# Fitting a minibinder to a Chloroflexota response regulator

The target is a response regulator transcription factor from a Chloroflexota bacterium, possibly just one domain of it.

Target sequence: MSFGPPSVLPASPRVVIVDADRRIQQSLADLLGVTGEVQVVGRAGDVRAALELVDRERPDVVLMDPRLPDIDAGLALITGIARAWPSMRVVLTGWNDTAGHMPLDATDTAYVSKSATPEQFSAAIVLACCPV

The starting design is a 90-residue minibinder: MFKEKDYTIEIRVYSAPPSSSSSSEEINHELSYLDEKEVGKEVYERAKKALEKKRKELEKEEGIFLIVARVEDPNGNPHVMEELLRRRKQ

Modelled complex:
Amino acid sequence: MSFGPPSVLPASPRVVIVDADRRIQQSLADLLGVTGEVQVVGRAGDVRAALELVDRERPDVVLMDPRLPDIDAGLALITGIARAWPSMRVVLTGWNDTAGHMPLDATDTAYVSKSATPEQFSAAIVLACCPV
Amino acid sequence: MFKEKDYTIEIRVYSAPPSSSSSSEEINHELSYLDEKEVGKEVYERAKKALEKKRKELEKEEGIFLIVARVEDPNGNPHVMEELLRRRKQ
């Protein structure tokens, strides 16, 4: 019998959720827990809390609704993350209107709709973390 | 292209305490170069100068600062330039 150290991890991406609505934060955390494929390590409701959280937790992926409270603030955070933590990935989420107002080609950032299934959310996060 | 005085410039600062006082300093000078081509050199330099003034104020503080110069044209379209500053005092 092998009783060696559990080499469990690090296959599960560590994810931080950023969304201005606390109930959405909880819903996304619950949704991601369904698949068991990712580990939610924190939640933040604005740019300030997100900055502290990503600096402290150094997640693999930030799942973000960029309306914090406006999309300009979210885009600034995305750019700041890309510069300060180049290995950290961002996956955007929102409703259909949010996607249409973002220069997604300029950010080269993945997007998943809030109406997506747990499997689609987890797949988007895993893909963002491990594309190479 | 709009005239310089038709743009409005707003500085937004998002600040958080540092998670560790021993972290190395990180500075992000990301500037939107599309904003310069679209807003013109005068507006770009005004926004850059305003951002640099705020950065100099914040360099005296400990914390994580995302400094955003938001430039809005008369049609309400935003153009932004930003700097992320992570400051540690020893």

All structures here are computed models, and the binding outcomes are predicted from them rather than measured.

The binder lays its strands across two helical stretches of the target. On strand 1, R12 forms a salt bridge with target D70, Y14 packs on V47, and A16 on R48 and E52. In the next loop, S19 hydrogen-bonds to target D55. On strand 3, I64 rests on target L51 and D55, L66 on A76 and L77, and R70 pairs with D72. On strand 4, E82 and L84 lie around target G80, while R86 pairs with D55.

Every substitution is in the binder. Each design is compared with the parent, the best design so far.

## Strand 4 and its surroundings

Design 1. How is the thermodynamic favourability of binding affected by H29N+E82N?

Prediction: It goes down. In the parent, H29 has no steady target contact, whereas E82 packs on target A76 and T79 and hydrogen-bonds to the G80 backbone. The shorter asparagine may not reach all of these, but the variant cannot be placed confidently, so its contacts are unknown. The parent stays.

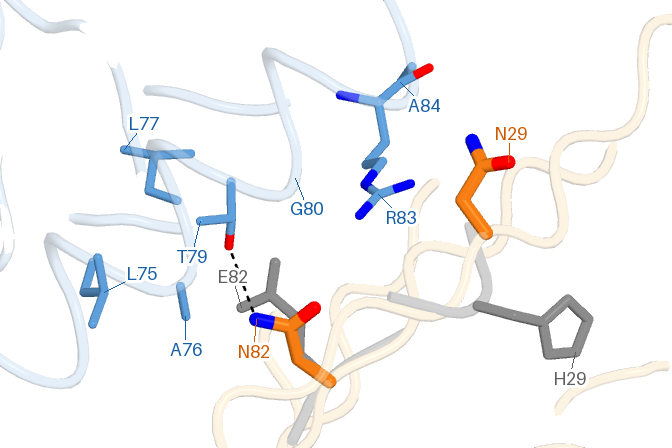
E82N and H29N near target A76, T79, G80 and R83, with old side chains gray, new ones orange and target residues blue. In every panel, a dashed line is a polar contact in that particular model; the text follows the consensus of the predictions, so the two can differ.

Design 2. Before I order Y14F+E26R+L84I, tell me: does it hurt binding?

Prediction: Yes, binding suffers, and the parent is kept. Y14 loses its hydroxyl near target V47, and L84, which lies on target G80 and A84, becomes branched closer to its backbone. Either could disturb the fit, while E26 has no steady contact to lose. No reliable pose emerges to settle the matter.

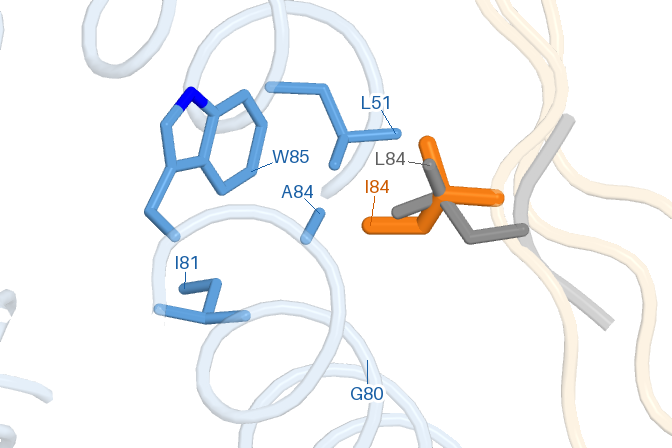
L84I near target L51, G80, A84 and W85.

Design 3. Briefly: S15E+E82A+L84F and binding?

Prediction: Impairs it, so the parent stands. S15 only grazes target R48. Alanine at 82 cannot make the side-chain hydrogen bond to target G80, and phenylalanine at 84 may be too bulky for leucine's place. The pose is uncertain, so both explanations are inferences.

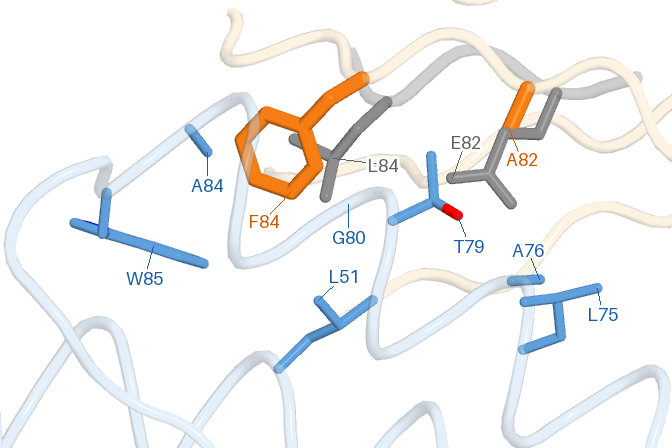
L84F and E82A near target A76, T79, G80 and A84.

Design 4. Could you advise me whether E26D+N28S+E82N weakens or strengthens the binder's grip?

Prediction: Weakens it, leaving no trustworthy pose and the same parent. Neither E26 nor N28 touches the target steadily. E82N, shared with design 1, is the natural suspect, although it is not tested alone.

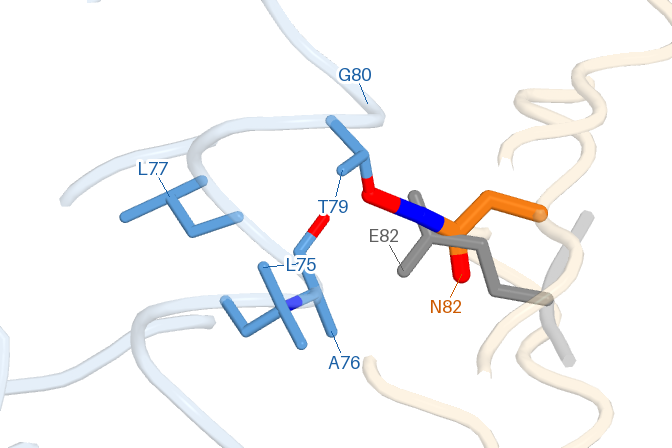
E82N near target A76, T79 and G80.

Design 5. How does the favourability of binding respond to S15R+V68T+R86A?

Prediction: It goes down, and the parent remains. S15 and V68 only brush target R48 and A76 respectively. Alanine at 86 gives up the salt bridge to target D55, and arginine at 15 may bring a like charge near R48. Both are plausible costs, but the modelled placement is too doubtful to show them.

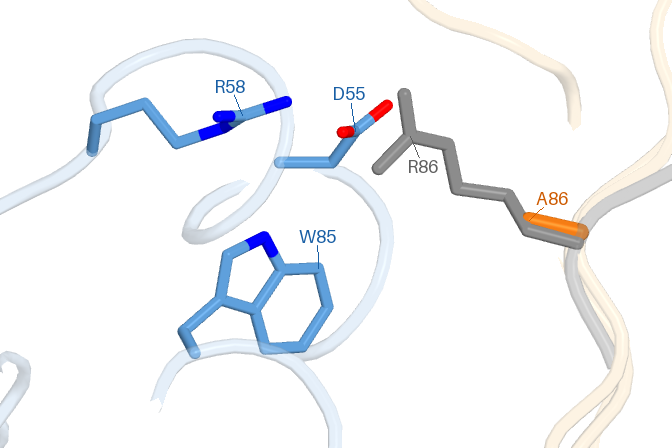
R86A near target D55, R58 and W85.

Design 6. Before E26M+E82L+L84M goes on the order sheet, does it harm binding?

Prediction: Yes, and it is set aside. Position 26 has no steady contact in the parent. Leucine at 82 cannot hydrogen-bond through its side chain, and methionine is more flexible than the leucine resting on target G80 and A84. The pose is unresolved, but hydrophobicity alone seems insufficient for this pair of positions.

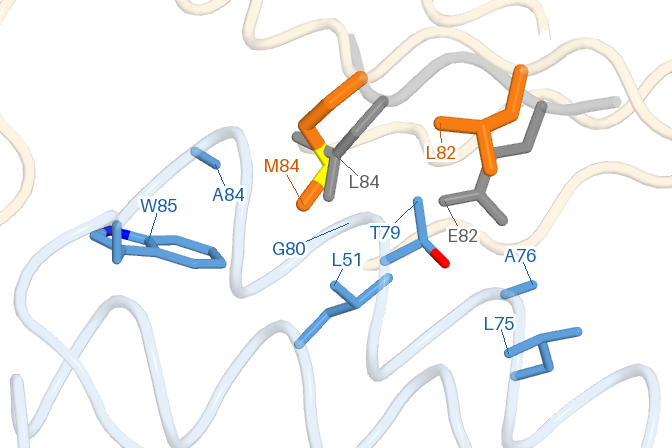
L84M and E82L near target A76, T79, G80 and A84.

## The middle strands and their flanks

Design 7. Briefly: S19D+L66A+R70F and binding?

Prediction: Impairs it greatly, and the parent stays. Aspartate at 19 puts a negative charge where serine bonds to target D55. Alanine at 66 removes most of the side chain covering target A76 and L77, and phenylalanine cannot keep R70's salt bridge to D72. Any of these could explain why no dependable pose is found.

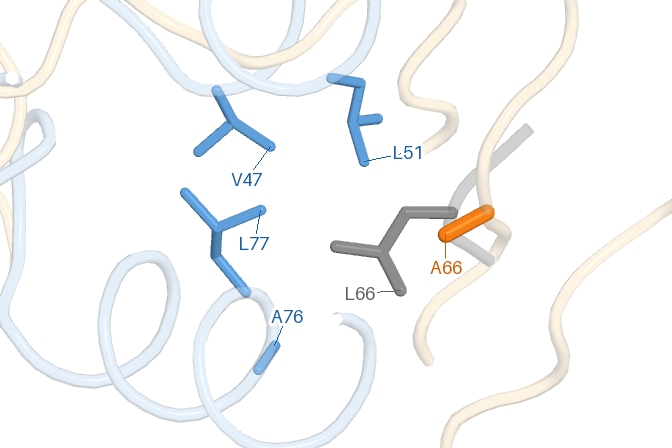
L66A near target L51, A76 and L77, with the variant laid onto the parent's pose.

Design 8. Would you say H29N+L31V+S32E weakens or strengthens the grip?

Prediction: Strengthens it. None of these strand 2 positions has a steady contact in the parent. Now V31 packs on target T79 and R83, N29 lightly touches R83 and A84, and E32 still makes no lasting contact. Valine suits a strand and can sit against threonine's methyl group and arginine's hydrocarbon stem, so the gain may come from widening the interface. H29N also appears in design 1, so it does not guarantee improvement. All three substitutions enter the new parent.

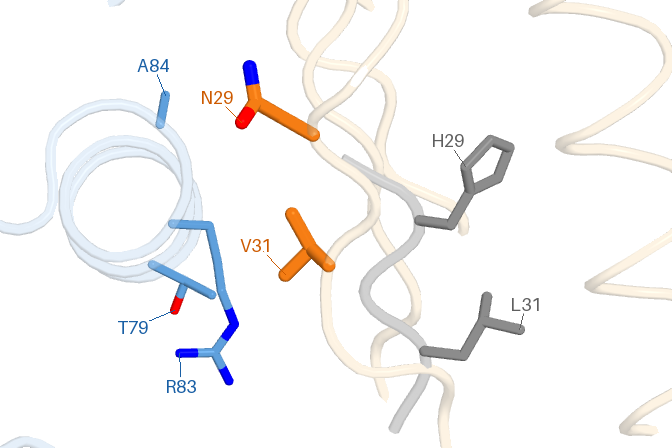
L31V and H29N near target T79, R83 and A84, with the old binder laid onto the new pose.

Design 9. What does Y14L+L84I do to the favourability of binding?

Prediction: It goes down. L14 keeps tyrosine's contact with target V47 and adds A73, while I84 keeps G80 and W85 but trades A84 for L51. The pose shifts: binder V31 gains target I71, D72 and L75, but A16 leaves E52, and S19 loses its backbone hydrogen bond to D55 and its packing on R56. New contacts on one side apparently fail to repay losses on the other. The parent is unchanged.

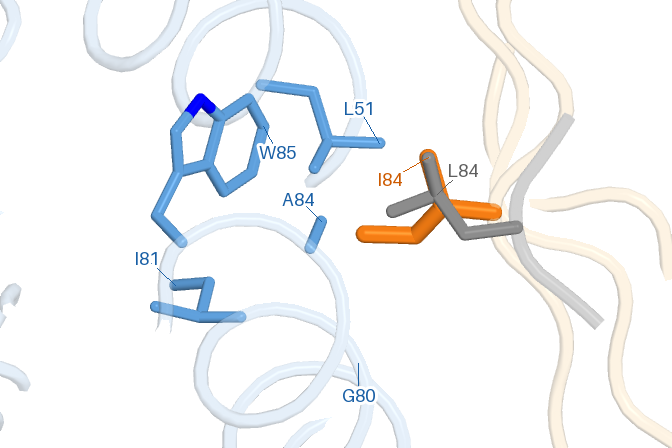
L84I near target L51, G80, A84 and W85.

Design 10. Before I order V13P+S22I+L66I, will it hurt binding?

Prediction: Yes, severely, and the variant has no credible placement. V13 has no steady target contact, but proline lacks a backbone NH and may disrupt strand 1. Isoleucine at 22 forfeits serine's hydrogen bond to target D55 in this parent, and at 66 it reshapes the side chain on A76. None is carried forward.

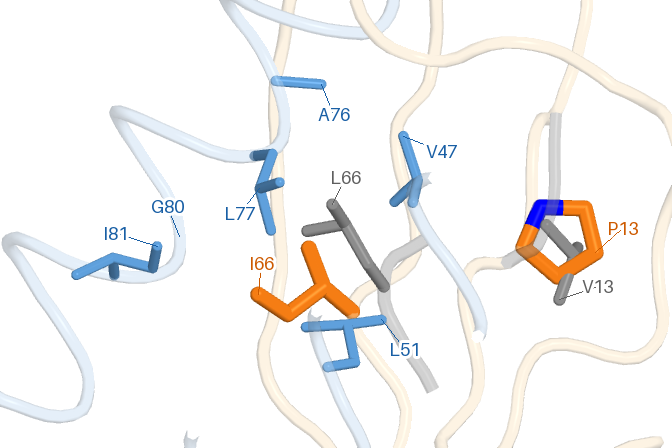
L66I and V13P, with target L51, A76 and L77 drawn and the variant laid onto the parent's pose.

Design 11. In short: I64M+R86I+R88K and binding?

Prediction: Impairs it sharply, and the parent holds. Here I64 packs on target D55, R86 sits near the like-charged R58, and R88 has no steady contact. Removing R86's charge might relieve repulsion, but it also rules out the D55 salt bridge seen at the start. With the pose in doubt, the contacts do not explain so large a loss.

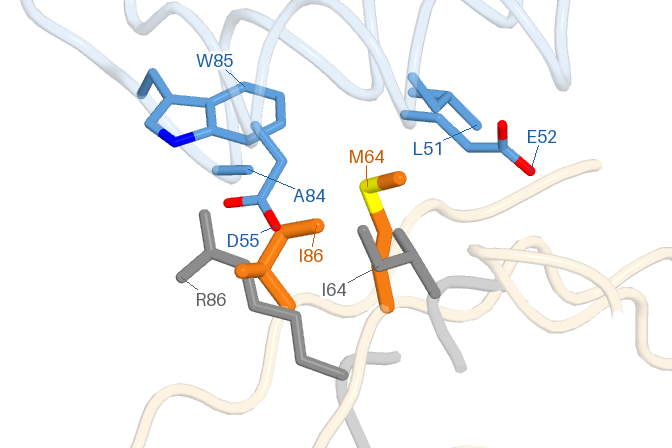
R86I and I64M near target L51, D55 and W85.

## Across the sheet

Design 12. Could you tell me whether S15K+E30L+Y33N loosens or tightens the grip?

Prediction: Tightens it. K15 grazes target R48 as serine does, L30 grazes R83 as glutamate does, and position 33 still has no steady contact. The contacts do not account for the gain, which might arise within the binder itself. All three substitutions pass into the new parent.

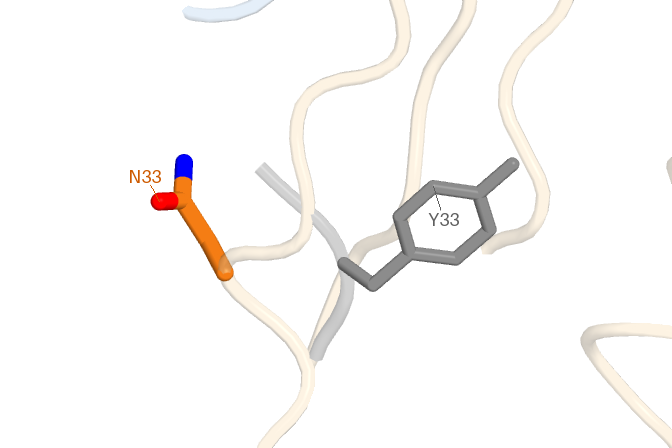
Y33N, with the old binder laid onto the new pose and no target residue close enough to draw.

Design 13. How is the favourability of binding affected by R12Q+L66M+L84K?

Prediction: It falls a long way, and the parent is retained. Neutral glutamine cannot keep R12's salt bridge to target D70, and methionine alters the side chain on A76. Lysine brings a charge to the nonpolar patch of target G80, A84 and W85, where shedding water would be costly. No pose is firm enough to apportion the loss.

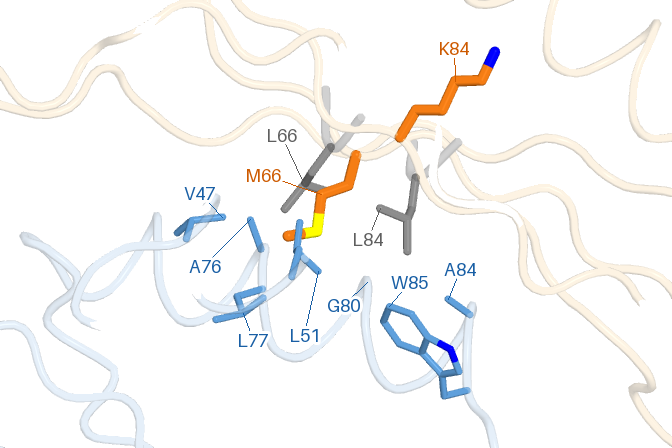
L66M and L84K near target A76, G80, A84 and W85.

Design 14. Before ordering V68A+E82N, should I expect it to hurt binding?

Prediction: Yes, badly. A68 brushes target A76 just as valine does. N82 hydrogen-bonds to target T79, but loses glutamate's packing on A76 and T79 and its bond to the G80 backbone. Elsewhere, binder S19 gains a hydrogen bond to D55 and R70 packs on D72, without rescuing the design. This supports a need for glutamate's reach, though V68A may also weaken the sheet. The parent stays.

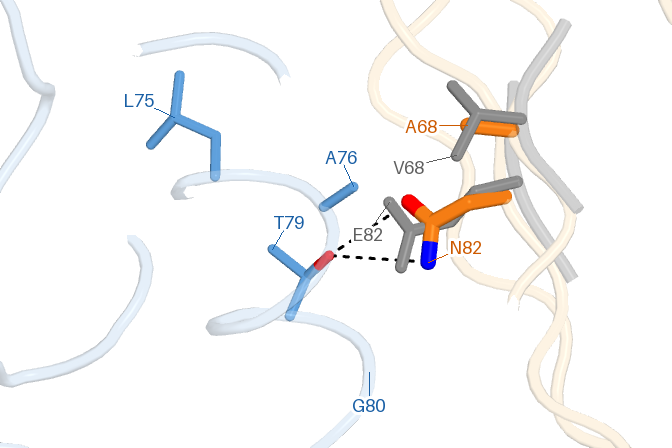
E82N and V68A near target A76, T79 and G80.

## The end of strand 1 and the following loop

Design 15. Briefly: A16E+P18N+R86S and binding?

Prediction: Impairs it greatly, so the parent continues. A16 nestles against target R48, L51 and E52, where glutamate could be crowded and repelled by E52. P18 only skims target D55, but serine at 86 abandons the salt bridge this parent makes to it. The variant's own contacts cannot be read with confidence.

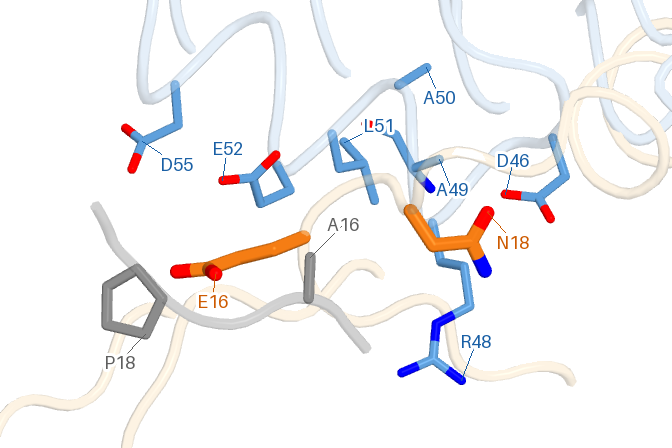
A16E and P18N near target R48, L51, E52 and D55, with the variant laid onto the parent's pose.

Design 16. Could you advise me whether A16G+L30M+L66I weakens or strengthens the grip?

Prediction: Weakens it greatly. Without alanine's methyl group, G16 only grazes target R48 and L51 and loses E52. M30 skims R83 much as leucine does. I66 keeps A76 and adds L51, and binder Y14 gains A76, yet these do not compensate. Lost packing and a more flexible backbone at 16 are plausible causes, though L66I also features in design 10. The parent is kept.

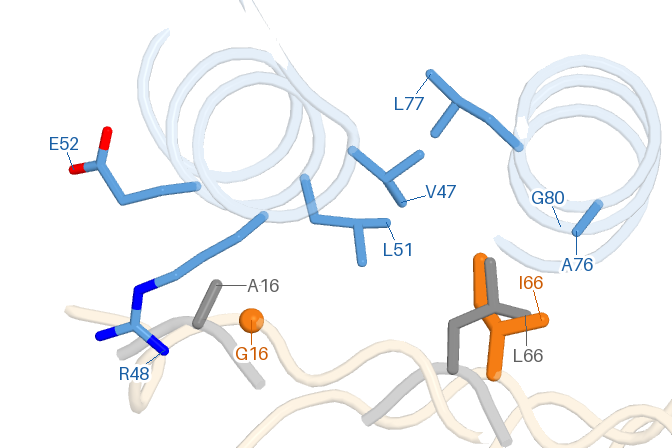
L66I and A16G near target R48, L51, E52 and A76.

Design 17. How does P18I+S20P affect the favourability of binding?

Prediction: It goes up by a large margin. I18 barely meets target D55, like the proline it replaces, and position 20 has no steady contact before or after. The gains lie elsewhere: binder E25 forms a salt bridge with target R58, N29 hydrogen-bonds to the R83 backbone, and R86 packs on D55. Moving the proline may reshape the loop so that other residues sit better. Both substitutions are kept.

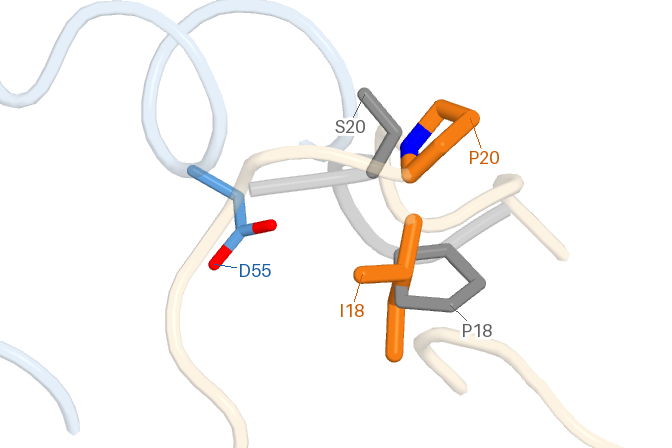
P18I and S20P, with target D55 drawn.

## What the target asks of a binder

Design 17 is the best overall, with a confidently modelled interface and a far better predicted outcome than the start. It carries S15K+P18I+S20P+H29N+E30L+L31V+S32E+Y33N.

Final sequence: MFKEKDYTIEIRVYKAPISPSSSSEEINNLVENLDEKEVGKEVYERAKKALEKKRKELEKEEGIFLIVARVEDPNGNPHVMEELLRRRKQ

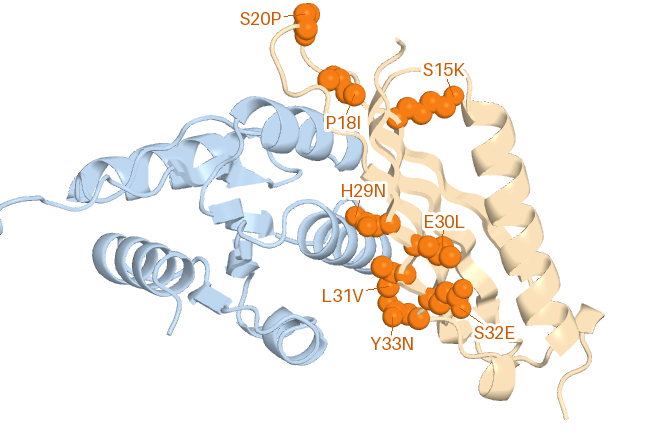
The whole final complex, with the target pale blue, the binder pale orange and side chains that differ from the start as orange spheres.

Substitutions always come in groups here, so single-position preferences are inferences. The predictions favor keeping a close-fitting nonpolar centre: aromatic Y14 on target V47, small A16 against R48, L51 and E52, I64 on L51 and D55, L66 on A76, and L84 on G80 and A84. Beside these, position 82 appears to need glutamate's length and polar tip to pack on target A76 and T79 and reach the G80 backbone.

Around that centre, the predictions favor complementary charges: binder R12, R70 and R86 opposite target D70, D72 and D55, and binder E25 opposite R58. The modelled gains come from changing positions with little or no initial contact. In the final design, strand 2 extends the interface, with I27 on target A84 and W85, polar N29 bonding to the R83 backbone, and V31 on T79 and R83. The loop after strand 1 carries isoleucine at 18 and proline at 20.

The predictions argue against removing the salt-bridging arginines, shortening E82 or making it nonpolar, putting glycine or glutamate at 16, or placing proline within strand 1. They also favor leaving L66 and L84 alone, since every design that replaces either, even with isoleucine, is predicted to bind less well.